Client: The target is a ricin B lectin domain-containing protein from Didymosphaeriaceae: MVLASLDQMTDSVFQKVTKTATASDDSTAYTPPEIDEKVEQQTSSVPQPDKTFILRDKKSGQLLTLLDGVVRLNPAGTLGSAYHWTCHERHGWLGFKNIAAGTFLSHDRGGVLQAMVPHHEGWEFFCVRMMPDGGYVLLMTHCGKLWPVQMKQEDGLQKLCKADAPVKDGLVWEFVEV
The starting minibinder is: MKEKDKEVKKILLEIIKELKEDDDEFDGGSAGDYNIYEVEGKVFIKDKNRIYLLVNGQIKYISVKELKELLK

Predicted structure:
Amino acid sequence: MVLASLDQMTDSVFQKVTKTATASDDSTAYTPPEIDEKVEQQTSSVPQPDKTFILRDKKSGQLLTLLDGVVRLNPAGTLGSAYHWTCHERHGWLGFKNIAAGTFLSHDRGGVLQAMVPHHEGWEFFCVRMMPDGGYVLLMTHCGKLWPVQMKQEDGLQKLCKADAPVKDGLVWEFVEV
Amino acid sequence: MKEKDKEVKKILLEIIKELKEDDDEFDGGSAGDYNIYEVEGKVFIKDKNRIYLLVNGQIKYISVKELKELLK
């Protein structure tokens, strides 16, 4: 619970100026964009290249996570889980590189999400569609088409995979810049 | 190379003849109907009713007029 409470209590100050921990001394010219923190946060709800995000399922609050070699939804704080993804862009397509593993979000031949390769090529091409009520549906490329990502039950396990469903029925993701 | 681009442009121009120009900019389409076309470094995505351009990782509506300009 990132807690709006934390945000509200520290209101203005906290975050950005305390981020000065980083900029303790060159905070001068380099915190100028505090002016842009609200704008940047609104922009960072949109995936941008070279930024790192937590991808949070809007409905469940769970995070896109790489755990024990498997891409799945998990609550934050699960031991051994890796849920920070750096956004990349190639030829207009987004890619999401897991910081801990150094591998890109991808899919296997059957359209099940995985994160096995360190490159951003066809099976690692994604895009998003903004939803009217906020958040983004993640669309994966497969067989010359775009497919929303959904959670499906197979073999008693939950899998993130392409869905033959309307885009609006895909999982809705929030991109939380870290 | 260029031959593939010419072929893809031709396909897109034929599709344009059937597009509506009204506002219905995203219904979300039917399941699985988002076809991908790439020509001259641009990625176009066609759903049932519209063609979109891929811009910075988002699909964006593009008017028929602008689409024709891009395909010249």
Where does it sit?

Consultant: Its strands cover target W93, C127 to R129 and G144 to L146, while a loop reaches toward target D164. All structures and outcomes here are computed predictions about the interface, not measurements.

Client: Do binder edits I45M and N56D compromise recognition of the target?

Consultant: No, predicted recognition is about the same. Methionine rests on target L146 as isoleucine does, and D56 gives up only a faint touch on target L94. The starting design remains the current lead.

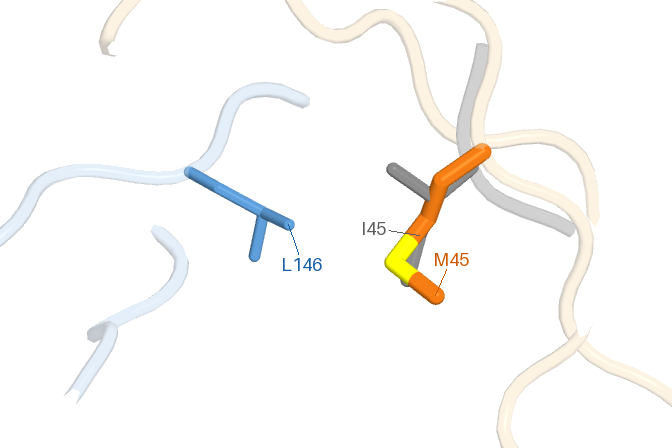
I45M beside target L146, with the old side chain gray, the new orange and the target blue. Throughout, dashed lines are the polar contacts of just the one model drawn; the description keeps to bonds found in a majority of the models.

Client: Do I36V, L54F and G57P cost us anything in binding?

Consultant: Yes, predicted binding falls sharply, and no reliable pose emerges. In the current lead, binder I36 and L54 lie against target W93, and binder G57 makes backbone bonds with target G92 and V128. Proline may distort that loop, but no edit is isolated.

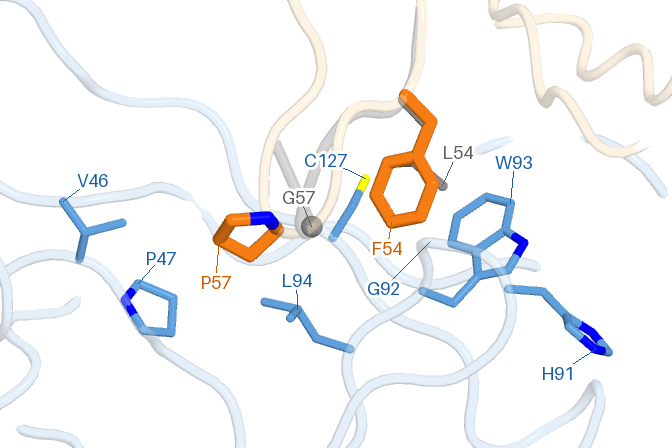
G57P and L54F, laid onto the earlier pose, near target G92, W93 and C127.

Client: True or false: V39F with I59V would outperform the current lead.

Consultant: True, it is predicted to, and becomes the current lead. Binder 59 trades packing on target R129 for C127 and gains a backbone bond with V128, perhaps because valine lets the strands approach. Position 39 has no lasting contact either way.

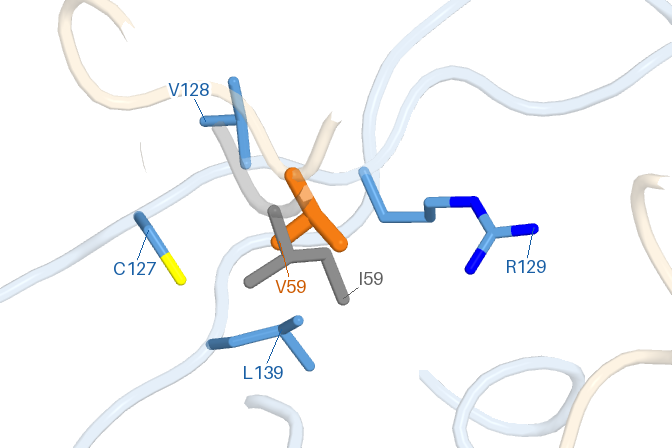
I59V beside target C127, V128 and R129.

Client: Statement: A31P, Y34W and L54M would impair recognition. True?

Consultant: True, modelled recognition suffers. Binder W34 still packs on target L146 and V167 but lacks tyrosine's hydrogen bond to R129, a possible cause. Binder P31 moves toward target P148 and P166, while M54 keeps leucine's partners.

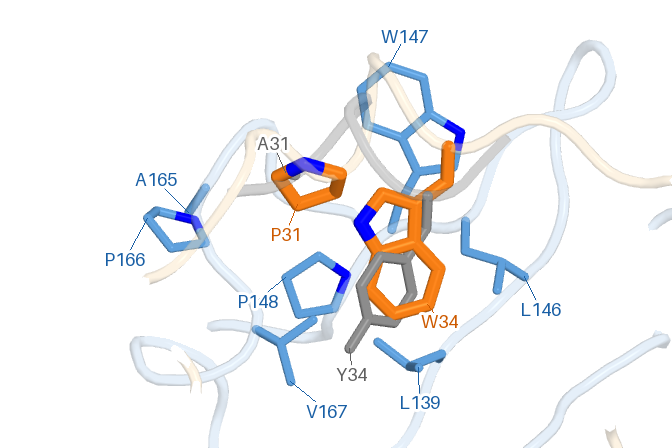
Y34W and A31P near target L146, P166 and V167.

Client: Do F26T, G28D and Y34E compromise recognition?

Consultant: Yes, in the prediction, and the pose shifts. Binder 26 leaves target R129 and P132, and binder 28 loses backbone bonds with target V167 and K168. Glutamate at 34 only grazes the hydrophobic patch that tyrosine's ring covers.

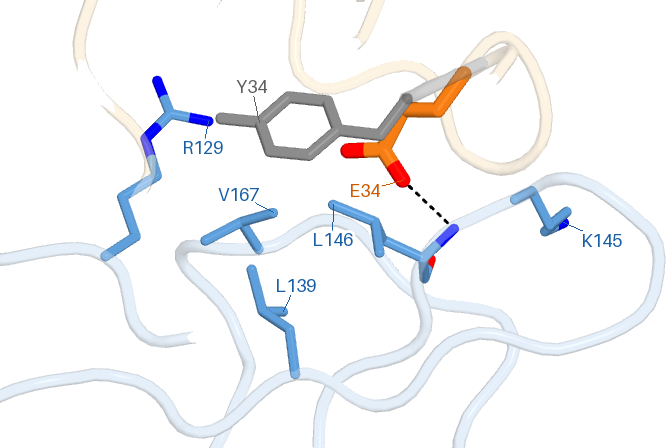
Y34E near target R129, L146 and V167.

Client: Do F26Y and L54F cost us any binding?

Consultant: Yes, a great deal of predicted binding. Binder Y26 keeps target P132 but loses R129. Binder F54 keeps leucine's partners, yet the pose moves and binder I36 leaves target W93. The ring at 54 may be too bulky.

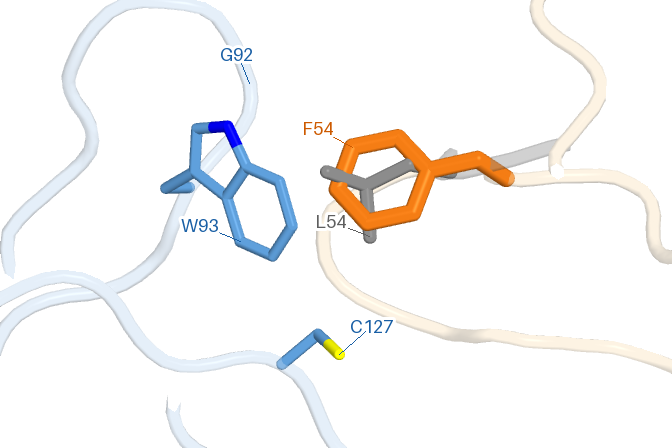
L54F against target G92, W93 and C127.

Client: True or false: S30D, D47E and G57N would beat the current lead.

Consultant: True by prediction, so all three carry forward. Binder 30 goes from scant contact to a salt bridge with target R129. Binder N57 keeps the backbone bond to target V128, adding a hydrogen bond to G92 and packing on L94. Position 47 stays off the interface. In the shifted pose, binder D33 also pairs with target K145.

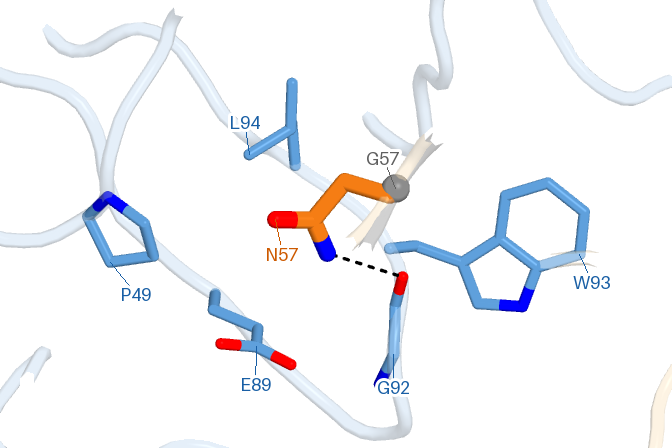
G57N near target G92 and L94, with the old binder laid onto the new pose.

Client: Statement: D30S, N57P and Q58N would impair recognition. True?

Consultant: True, severely, with no dependable pose predicted. Serine cannot form binder D30's salt bridge, proline lacks N57's hydrogen-bonding side chain, and asparagine shortens binder 58 where it meets target V128. Any could contribute.

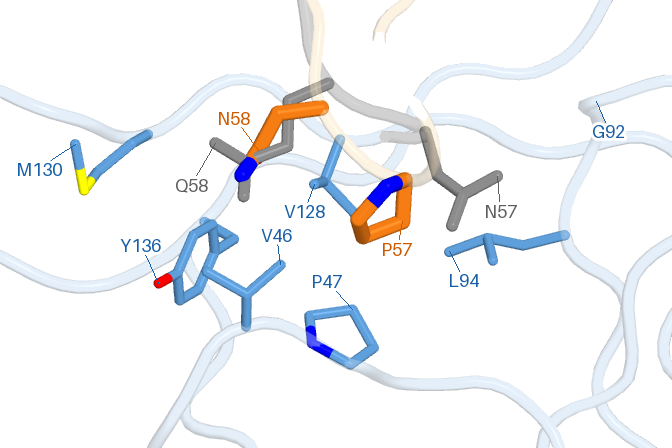
N57P and Q58N near target G92, L94 and V128.

Client: Do N57H and L67F compromise recognition?

Consultant: No, computed recognition improves, making this the current lead. Binder H57 gives up the bond to target G92 but bonds to E89 and spreads its ring across P49, W93 and L94. Binder 67 makes no stable contact before or after, though it could act indirectly.

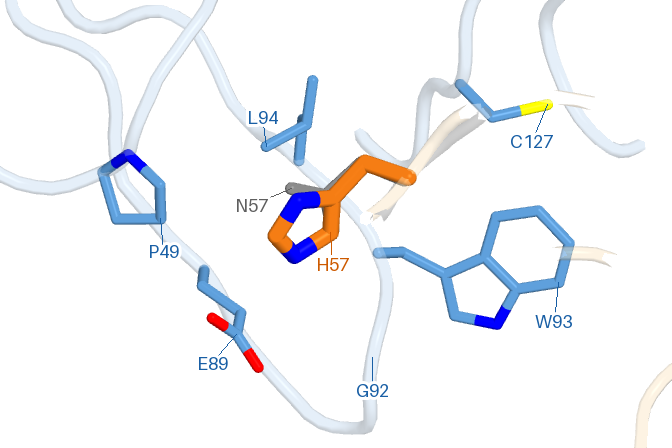
N57H among target P49, E89, W93 and L94.

Client: Is there a binding cost to F26M and V59I?

Consultant: Yes, modelled binding weakens. Binder 26 loses target P132. Binder I59 reaches target L139 but drops its backbone bond to R129, and binder D30's salt bridge disappears. The loop may miss its aromatic anchor.

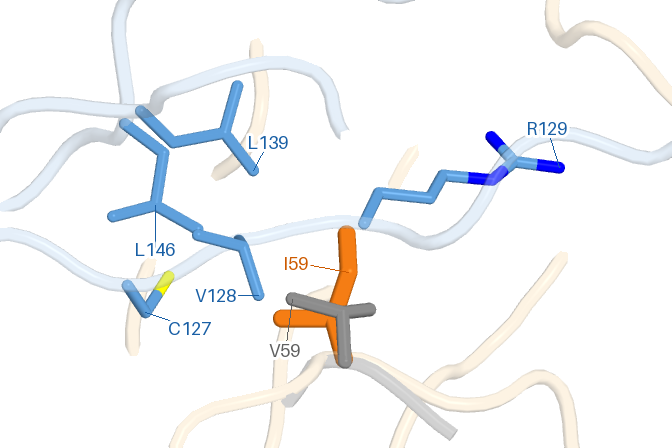
V59I beside target V128, R129 and L139.

Client: True or false: G29E, A31L and I36A would outperform the current lead.

Consultant: False, the variant is expected to underperform. Binder A36 keeps its backbone bond to target G144, but of three packing partners retains only L146. Binder E29 merely brushes target R129. Binder L31 adds contacts, including target M131, but the pose shifts and the D30 bridge breaks.

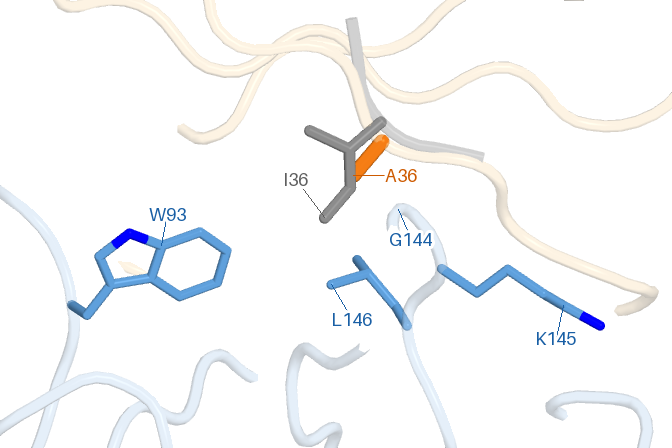
I36A beside target G144, K145 and L146.

Client: Statement: D33E and N35K would impair recognition. True?

Consultant: Not true; predicted recognition stays steady. Binder E33 keeps the salt bridge with target K145 and no longer crowds the like-charged D164. Binder 35 loosens from K145, and binder Y34 loses its bond to target R129. These effects may cancel; the current lead stays.

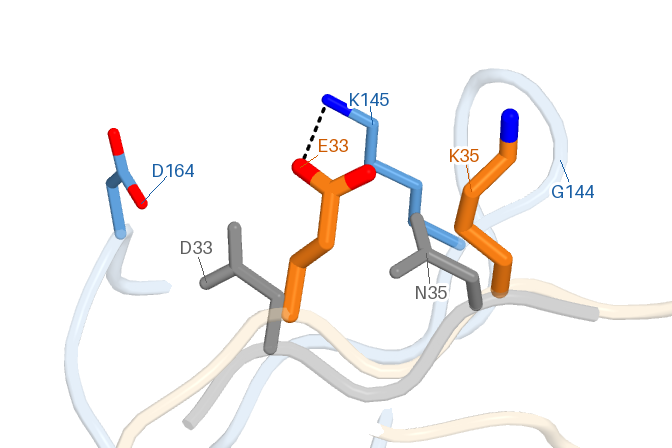
D33E and N35K near target K145 and D164.

Client: Do L53Q, H57N and V59I compromise recognition?

Consultant: No, it is essentially unaffected in the model, and the current lead stands. Binder 53 remains away from the target, N57 bonds to target E89 and G92, and I59 adds target L139. The D30 bridge is lost, perhaps offset by binder Y34's new contacts with target P166 and V167. So neither histidine nor that bridge looks indispensable.

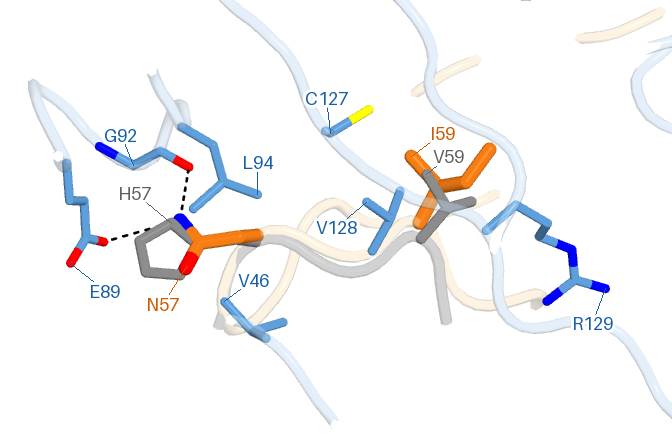
H57N and V59I near target E89, G92 and V128.

Client: Do E25N, F26W and L54R cost us anything?

Consultant: No, computed binding holds, without displacing the current lead. Binder 25 has little contact to lose, and W26 still rests on target P132. Binder R54 leaves target C127, but packs on W93 and bonds to the backbone of H91 and G92. Its flexibility may suit this spot better than a ring.

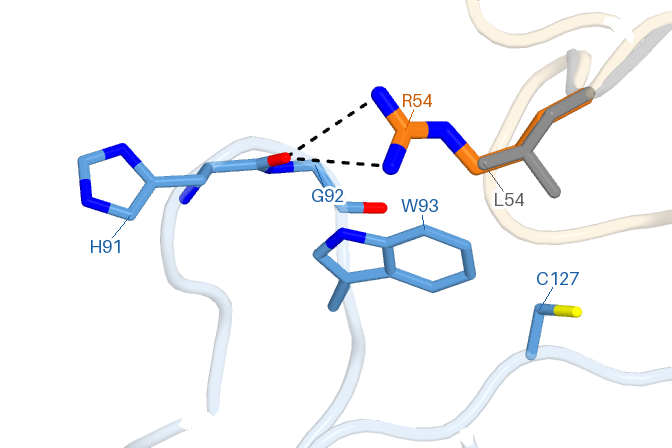
L54R near target H91, G92 and W93.

Client: True or false: D30S, N35Q and Y61H would do better than the current lead.

Consultant: False, the prediction is worse. Binder 30 loses its salt bridge to target R129 and backbone bonds to V167 and K168, probably outweighing binder Q35's new bond to target G144. Binder 61 loses only a slight touch on R129.

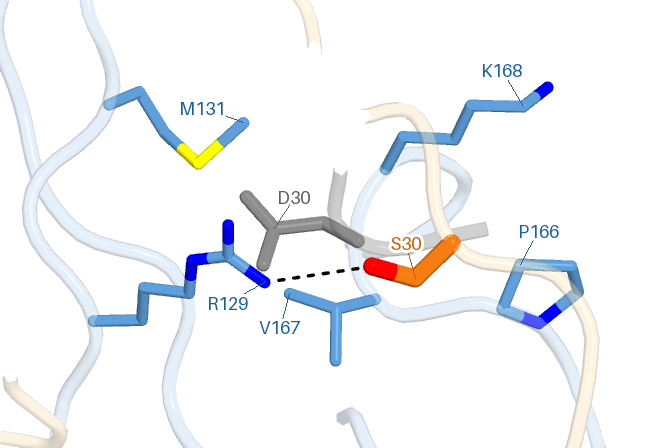
D30S near target R129, V167 and K168.

Client: Statement: D33W and H57L would impair recognition. True?

Consultant: Not true; the prediction is level, so the current lead is kept. Binder 33 swaps its bridge with target K145 for a hydrogen bond to D164 and packing on A165 and P166. Binder L57 covers the same residues as histidine without the bond to target E89, suggesting that filling this spot can suffice.

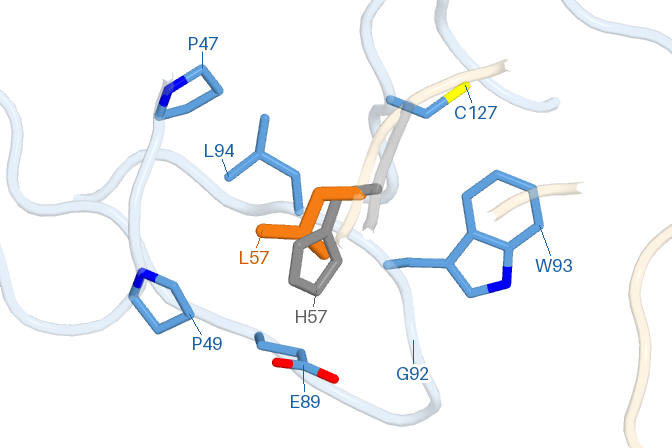
H57L among target P49, E89, W93 and L94.

Client: Do I36V, H57P and Q58N compromise recognition?

Consultant: Yes, predicted recognition drops steeply and the pose shifts. Binder V36 keeps its contacts. Binder P57 retains the backbone bond to target V128 but loses P49, E89 and W93, while binder N58 leaves target V46 and only skims V128. Proline is the likeliest suspect, though never tried alone.

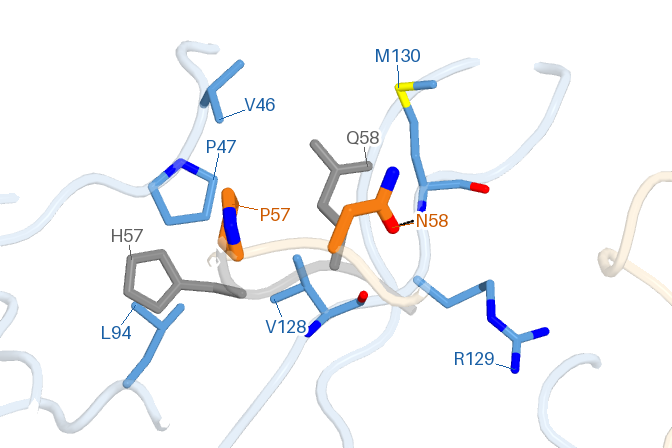
H57P and Q58N near target V46, L94 and V128, with the old binder laid onto the new pose.

Client: Which design is best overall?

Consultant: The one carrying S30D, V39F, D47E, G57H, I59V and L67F. It is predicted to bind far better than the start, with a confidently modelled interface: MKEKDKEVKKILLEIIKELKEDDDEFDGGDAGDYNIYEFEGKVFIKEKNRIYLLVNHQVKYISVKEFKELLK

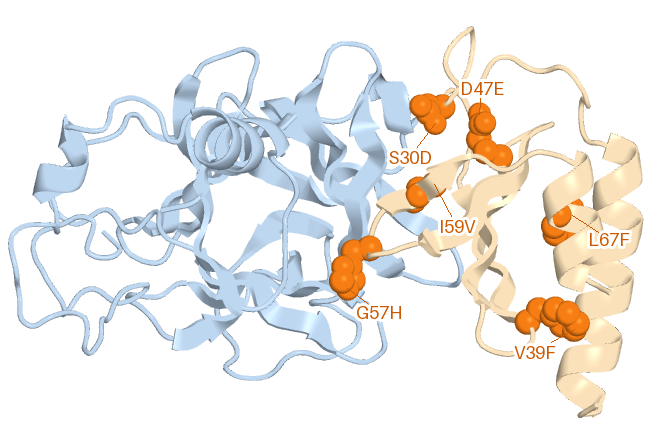
The final complex, target pale blue and binder pale orange, with side chains changed from the start as orange spheres.

Client: What does this target want from a binder?

Consultant: The predictions favor backbone pairing on two edges: binder 57 and 59 with target V128, and binder 34 and 36 with target L146 and G144. They favor tyrosine at binder 34 and isoleucine at 36 over that hydrophobic patch, aspartate at 30 facing target R129, and an aromatic, phenylalanine or tryptophan, at 26 against target P132.

Binder 57 suits histidine, asparagine or leucine beside target L94, 54 suits leucine or arginine on target W93, and 59 takes valine or isoleucine. Positions 33 and 45 look tolerant.

Above all, the predictions argue against proline at 57 and phenylalanine at 54, and also against replacing Y34 or shrinking D30 or I36. Because the edits come in groups, each single-position preference remains an inference.